Biochemist: The site on this PadR family transcriptional regulator mixes acidic side chains, a strand's backbone and a few hydrophobic groups. How does a nanobody satisfy all three? Here are the sequences, each numbered sequentially rather than by an antibody scheme.

Target: MDRSPEPHDPQLLRGVLPMLILALLGERESYGYDLVERLRALGLAGLATGAVYPVLSRFERDGLLNSYTQKSQSGPARKYYLLTEQGQLARVDAAHRWRDLADVAERGLSPASQTSQQPTDRNKS

Starting nanobody: QVQLQESGGGLVQAGGSLRLSCAASGNTSGIVGMGWYRQAPGKERELVASITSSGLTNYADSVKGRFTISRDNAKNTVYLQMNSLKPEDTAVYYCAAFKLASGQRRGSGGEVEAYWGQGTQVTVSS

Here is the predicted structure of the unmutated complex.
Amino acid sequence: MDRSPEPHDPQLLRGVLPMLILALLGERESYGYDLVERLRALGLAGLATGAVYPVLSRFERDGLLNSYTQKSQSGPARKYYLLTEQGQLARVDAAHRWRDLADVAERGLSPASQTSQQPTDRNKS
Amino acid sequence: QVQLQESGGGLVQAGGSLRLSCAASGNTSGIVGMGWYRQAPGKERELVASITSSGLTNYADSVKGRFTISRDNAKNTVYLQMNSLKPEDTAVYYCAAFKLASGQRRGSGGEVEAYWGQGTQVTVSS
Repeated sequence: MDRSPEPHDPQLLRGVLPMLILALLGERESYGYDLVERLRALGLAGLATGAVYPVLSRFERDGLLNSYTQKSQSGPARKYYLLTEQGQLARVDAAHRWRDLADVAERGLSPASQTSQQPTDRNKS
Repeated sequence: QVQLQESGGGLVQAGGSLRLSCAASGNTSGIVGMGWYRQAPGKERELVASITSSGLTNYADSVKGRFTISRDNAKNTVYLQMNSLKPEDTAVYYCAAFKLASGQRRGSGGEVEAYWGQGTQVTVSS
């Protein structure tokens, strides 16, 4: 049995979770528990089942998500979330801003790489 | 309140093509997007392709480059052109339409009503 992933700092998780939710919903729509399982599969194995719902609620209020309820032939009804057009734009923007911030963080963690020969934003996805 | 009529399914050899159509009728005002979903035996229904009323498209990774969704702007009709079909594409294909609730503005978040067709079988033989 593989070692469980290391627990993440709750404050860092709160900062990155919204971006990850947008990214996963950009791949396909999900219902809440499906999204938790997808996030755990990314490596957030200790993610609490309820962690996504405040983010989903906020995104829906902010116009980034629509939702619909689908009855299941073999189980309870599920509320699916999907990105609006504004949500797709937010997904791309959040990923870009994360990559920029990650580059800054890497420079700060690697003093020897602080030379000014190359701009930090030349890397791509 | 919204009725969806699919057509164009059938049996085709691997590498072949099919074109699915889905027409929405009834109270179609407020439809903000339509799309195609599929369900193979023993699997959950999955998105294949969707298109918004403004023309923004989205595709499952498994069909990118092979399938094309389009719509007729004069009608609430969407098409799915399926090329280079594989046996793995065998499924019942369902059309979906997503309609704003009364009082919602286009582009606002919130709950929408989902309408589904009865499905059309696509079978790809090797």

Structural biologist: Initially, the binder's CDR3 pairs with target strand residues L65 to S67 and packs against Y68, while CDR2 meets the helix carrying E85 and Q88. All structures and binding effects here are computed, not measured, and may be mistaken.

Biochemist: With the starting design as the running best, is G109V a tighter or looser binder?

Structural biologist: Looser, by prediction. G109 in CDR3 grazes target E60, G63, L65 and N66. With valine there is no reliable binding pose, perhaps because the loop needs glycine's backbone freedom.

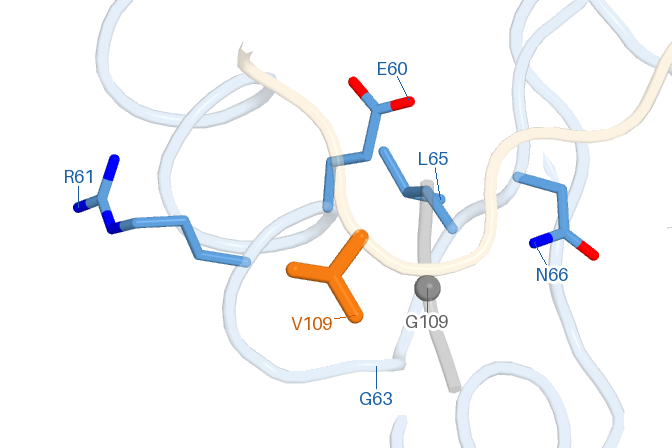
G109V overlaid on the earlier pose near target E60, G63 and N66, with the old residue gray, the new orange and the target blue. Here and below, any dashes link polar atoms that lie close in one sampled model; the text counts only contacts that most of the models share.

Biochemist: Where does G110D stand against the running best?

Structural biologist: Behind it in predicted binding. The backbone of binder G110 hydrogen-bonds to N66 and to the backbone of L65 and S67 on the target. The mutant has no dependable pose; a side chain may disturb that close pairing.

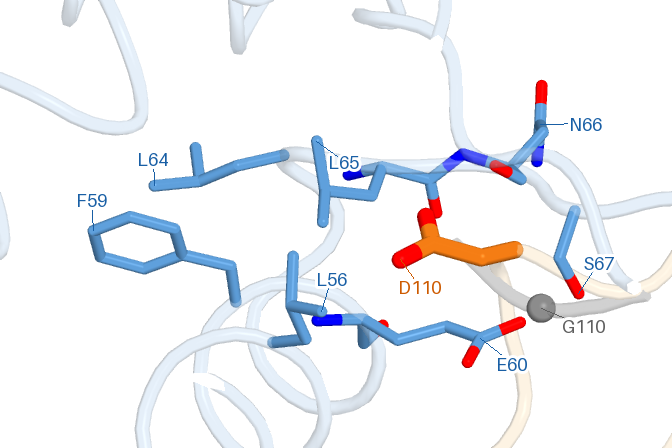
G110D overlaid on the earlier pose near target E60, L65, N66 and S67.

Biochemist: How would L56P+G110S change engagement with the target?

Structural biologist: It is predicted to weaken it, leaving the pose uncertain. Proline replaces a CDR2 leucine resting on target Q88, and serine replaces the strand-pairing glycine. Either could be responsible.

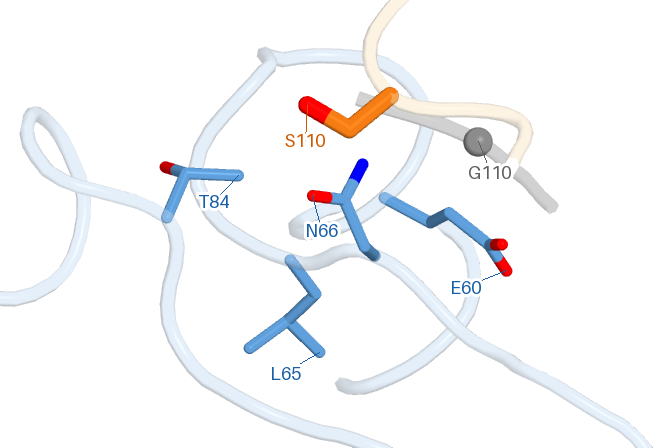
G110S overlaid on the earlier pose near target E60, L65 and N66.

Biochemist: Is L56Q+A114F tighter or looser?

Structural biologist: Much looser in the prediction, with no settled pose. Glutamine makes the contact with target Q88 more polar, while phenylalanine adds bulk where CDR3's A114 lies against target Y68. Their effects can't be separated.

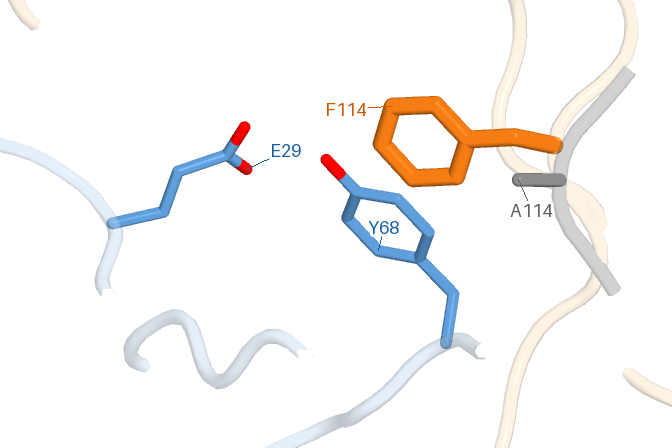
A114F with target E29 and Y68.

Biochemist: Where does V112Y fall?

Structural biologist: Behind the running best, as modelled. V112 in CDR3 packs against target N66 and pairs backbones with S67. Tyrosine gives no trustworthy pose. Valine's branched shape favors strands and may fit here particularly well.

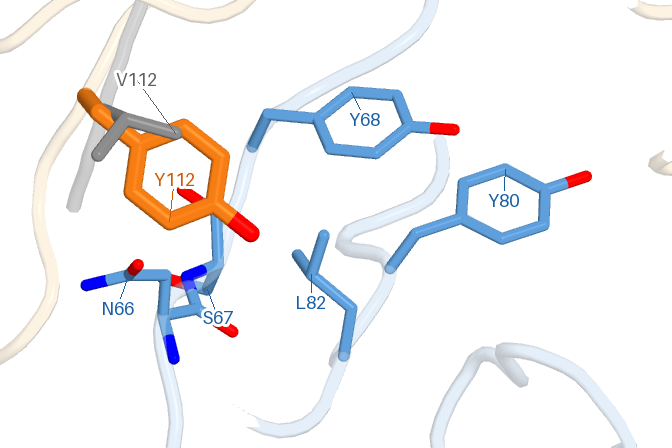
V112Y overlaid on the earlier pose near target N66, S67 and Y68.

Biochemist: What does L100W do to engagement?

Structural biologist: It weakens predicted engagement, and the pose becomes unreliable. L100 in CDR3 has no consistent target contact to lose, so the contacts don't explain this.

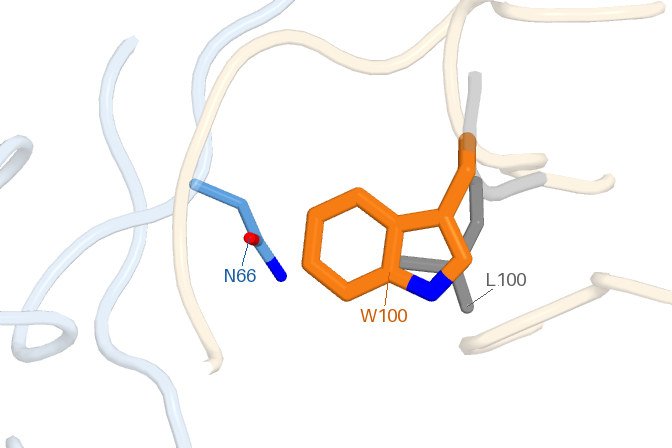
L100W with target N66.

Biochemist: Does G110P bind more tightly or more loosely?

Structural biologist: More loosely, the prediction says, with no clear pose. Proline lacks a backbone NH and restricts the chain, both likely handicaps for pairing with target L65 and S67. Aspartate also loses here, suggesting a need for glycine itself.

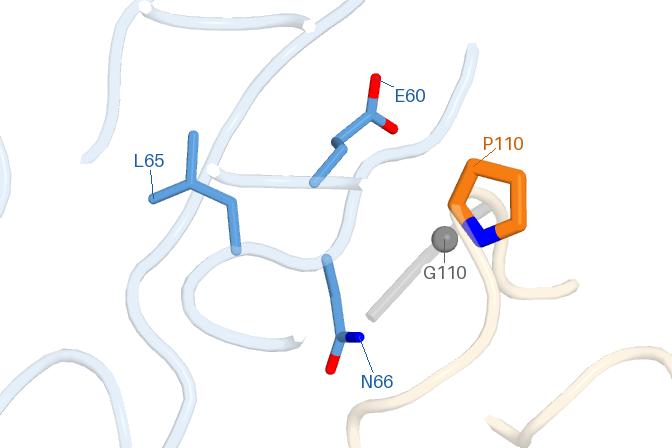
G110P with target E60, L65 and N66.

Biochemist: How does G109D compare with the running best?

Structural biologist: Far behind in computed binding, without a convincing pose. Besides giving up glycine's flexibility, it puts a negative charge where the loop skims target E60, so repulsion may add to the cost.

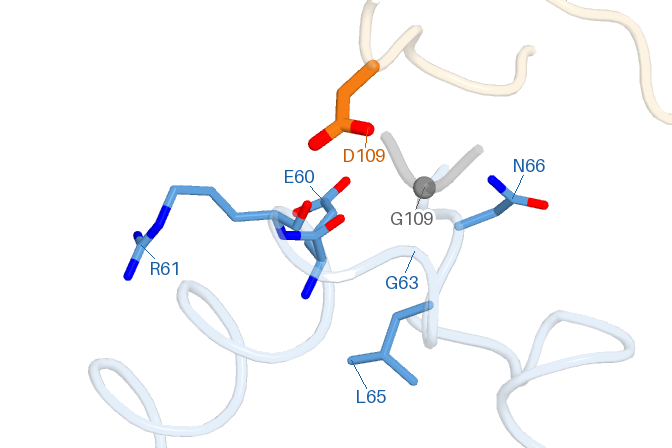
G109D overlaid on the earlier pose near target E60, R61 and G63.

Biochemist: How does G107P+G109Y affect engagement?

Structural biologist: The modelled engagement weakens, and no firm pose emerges. Binder G107 only brushes target G63 and Q86. Replacing two nearby glycines may restrict CDR3's approach to the strand, though neither mutation is isolated.

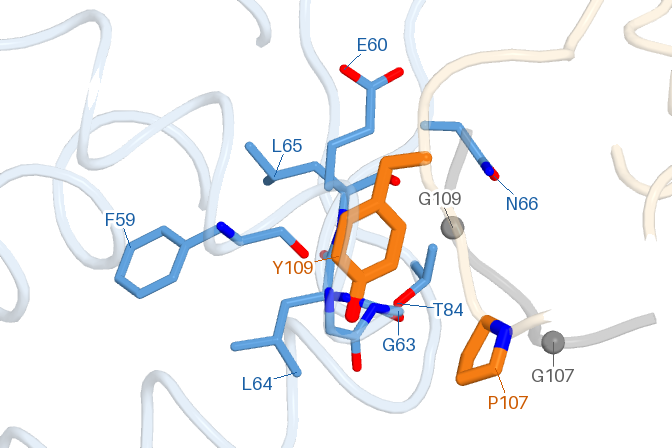
G107P+G109Y overlaid on the earlier pose near target E60, G63 and T84.

Biochemist: Tighter or looser with F98Y+G109S?

Structural biologist: Predicted looser, with the pose unresolved. F98 in CDR3 lies against target Y68, and tyrosine adds a hydroxyl to that ring. Serine is small but still constrains the backbone more than G109 does. This pair alone can't tell us which matters.

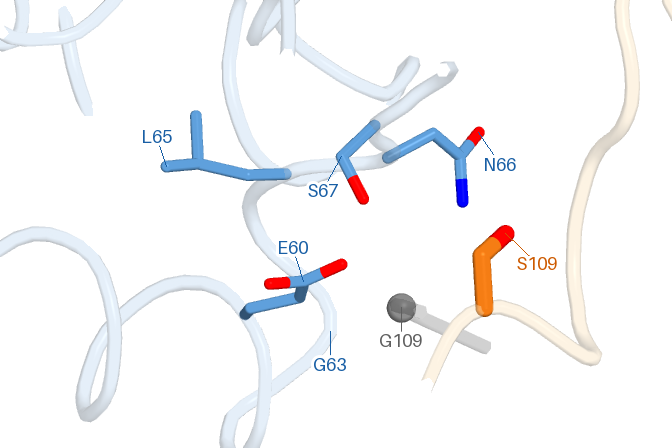
G109S overlaid on the earlier pose near target E60, G63 and N66.

Biochemist: Where does T52Y stand?

Structural biologist: Ahead in predicted binding, so it becomes the running best. In CDR2, T52 hydrogen-bonds to target E85. Tyrosine instead bonds to the backbone of L83 and lies across T84, E85 and Q88. Elsewhere, binder F98 gains packing with target L82, while binder E111 loses its backbone hydrogen bond to target E60. The broader contact probably outweighs the losses.

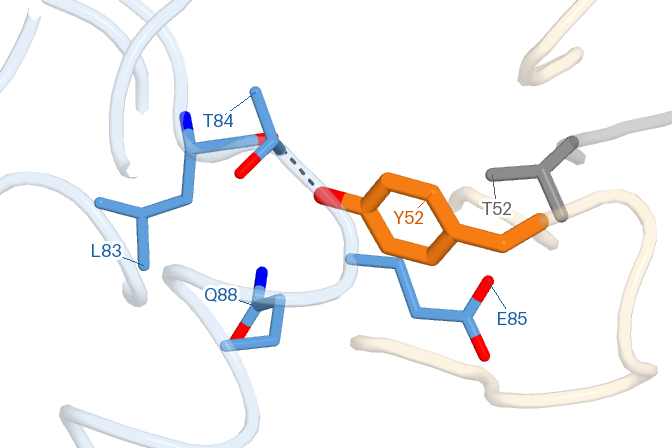
T52Y with target L83, T84, E85 and Q88.

Biochemist: On that background, how does Y52F+G109Y change engagement?

Structural biologist: It weakens it in the model. Phenylalanine keeps the packing on target T84, E85 and Q88 but cannot hydrogen-bond to L83. Binder Y109 now rests against target G63. The missing hydroxyl may matter, but so may the missing glycine.

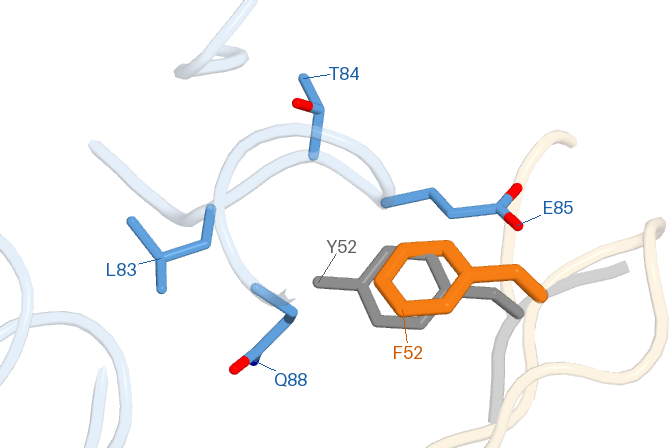
Y52F with target L83, T84, E85 and Q88.

Biochemist: Is G109L+A114Q tighter or looser than the running best?

Structural biologist: Far looser, as computed, with no credible pose. Leucine replaces the flexible glycine, and glutamine puts a longer, polar group where alanine meets target Y68. Either might unsettle CDR3.

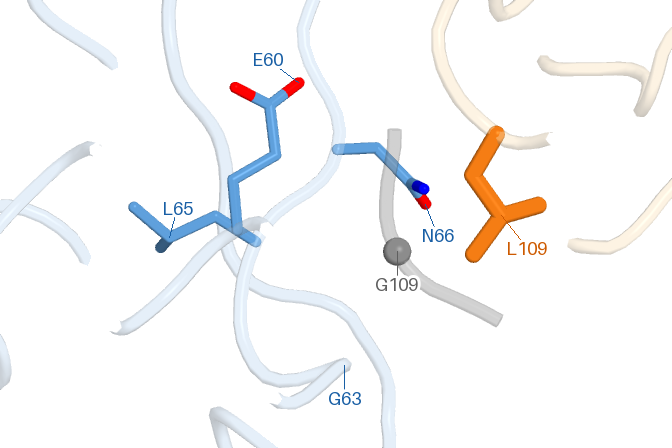
G109L overlaid on the earlier pose near target E60, G63 and N66.

Biochemist: Where does L56I+G109Y land?

Structural biologist: Behind, by prediction. In the running best, L56 contacts target Q88 and L89; isoleucine contacts E85 instead. Binder Y109 again meets target G63, and binder G110 loses its backbone bond to target L65. The new packing may come at the expense of strand pairing, though I can't assign that to one mutation.

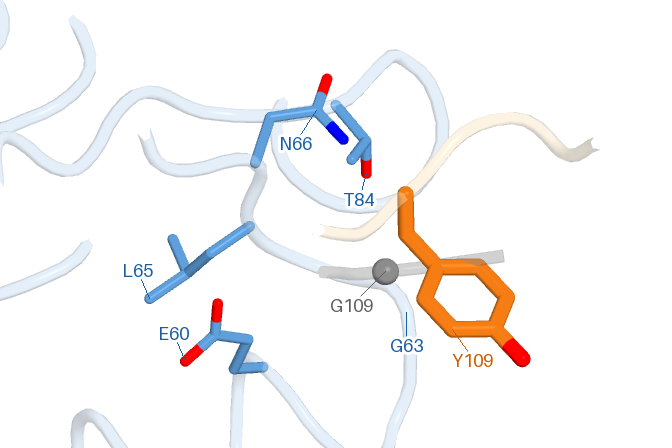
G109Y with target E60, G63, L65 and N66.

Biochemist: What happens to engagement with V112N?

Structural biologist: It is predicted to weaken sharply, with no well-defined pose. Asparagine is near valine in size but polar and less suited to strands. Since tyrosine also loses, I infer that packing on target N66 while pairing with S67 favors a compact, branched hydrophobic residue.

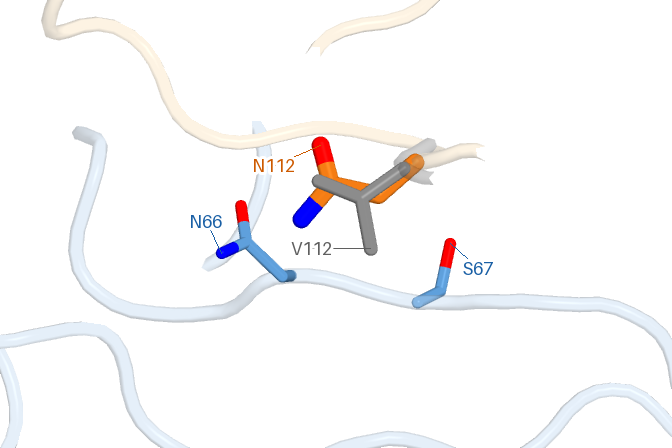
V112N with target N66 and S67.

Biochemist: Is G33L+F98Y tighter or looser?

Structural biologist: Tighter in the prediction, and it becomes the running best. G33 in CDR1 has no steady target contact, and leucine just reaches L82 and L83. Binder Y98 keeps the ring's packing on target Y68 and L82 and adds a hydrogen bond to E29. Binder V112 also gains contact with Y68. That hydrogen bond is a plausible contributor, but F98Y is never assessed alone and loses when paired with G109S, so the credit belongs to this pair.

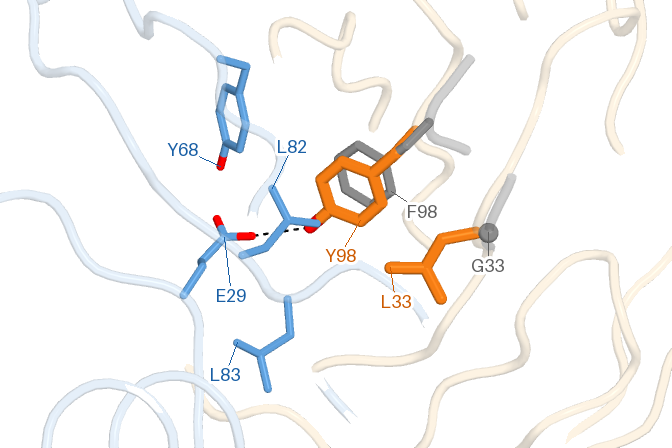
G33L+F98Y with target E29, Y68, L82 and L83.

Biochemist: Which design is best overall?

Structural biologist: The one carrying G33L+T52Y+F98Y. Its predicted binding is far better than the starting design's, although confidence in the interface is only moderate.

Final nanobody: QVQLQESGGGLVQAGGSLRLSCAASGNTSGIVLMGWYRQAPGKERELVASIYSSGLTNYADSVKGRFTISRDNAKNTVYLQMNSLKPEDTAVYYCAAYKLASGQRRGSGGEVEAYWGQGTQVTVSS

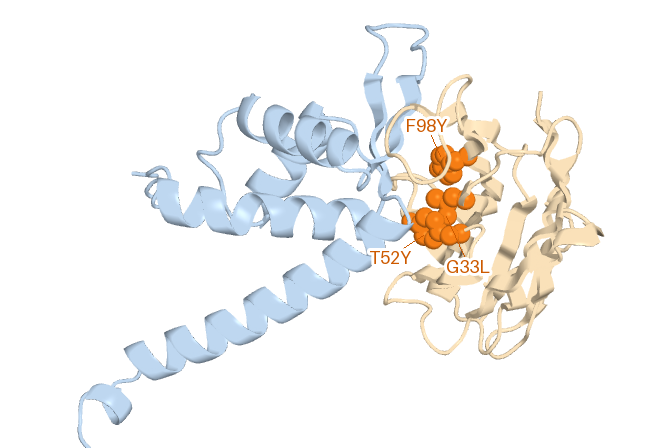
The final complex, with the target pale blue, the binder pale orange and the changed side chains as orange spheres.

Biochemist: So what does this target want from a binder?

Structural biologist: The predictions favor a CDR3 that pairs with the target's L65 to S67 backbone, using glycines at binder positions 109 and 110 and valine at 112, with a small alanine at 114 against target Y68.

Around that, they favor tyrosines, which can both pack and donate hydrogen bonds. In the final model, binder Y52 covers target T84, E85 and Q88 and bonds to Q88 and the L83 and T84 backbone. Binder Y98, introduced together with L33, lies against target Y68 and L82 and bonds to E29.

Polar partners complete the interface: binder Y37 with target E29, S54 with E85, and N58 with R91. Binder L56 packs against target E85, and binder E44 forms a salt bridge with target R28, though it sits near the like-charged D34.

The predictions argue against replacing G109 or G110, especially with an acid at 109, and against tyrosine or asparagine at 112 or tryptophan at 100. Mutations at 56, 107 and 114 lose only in combinations, so the case against them is less certain.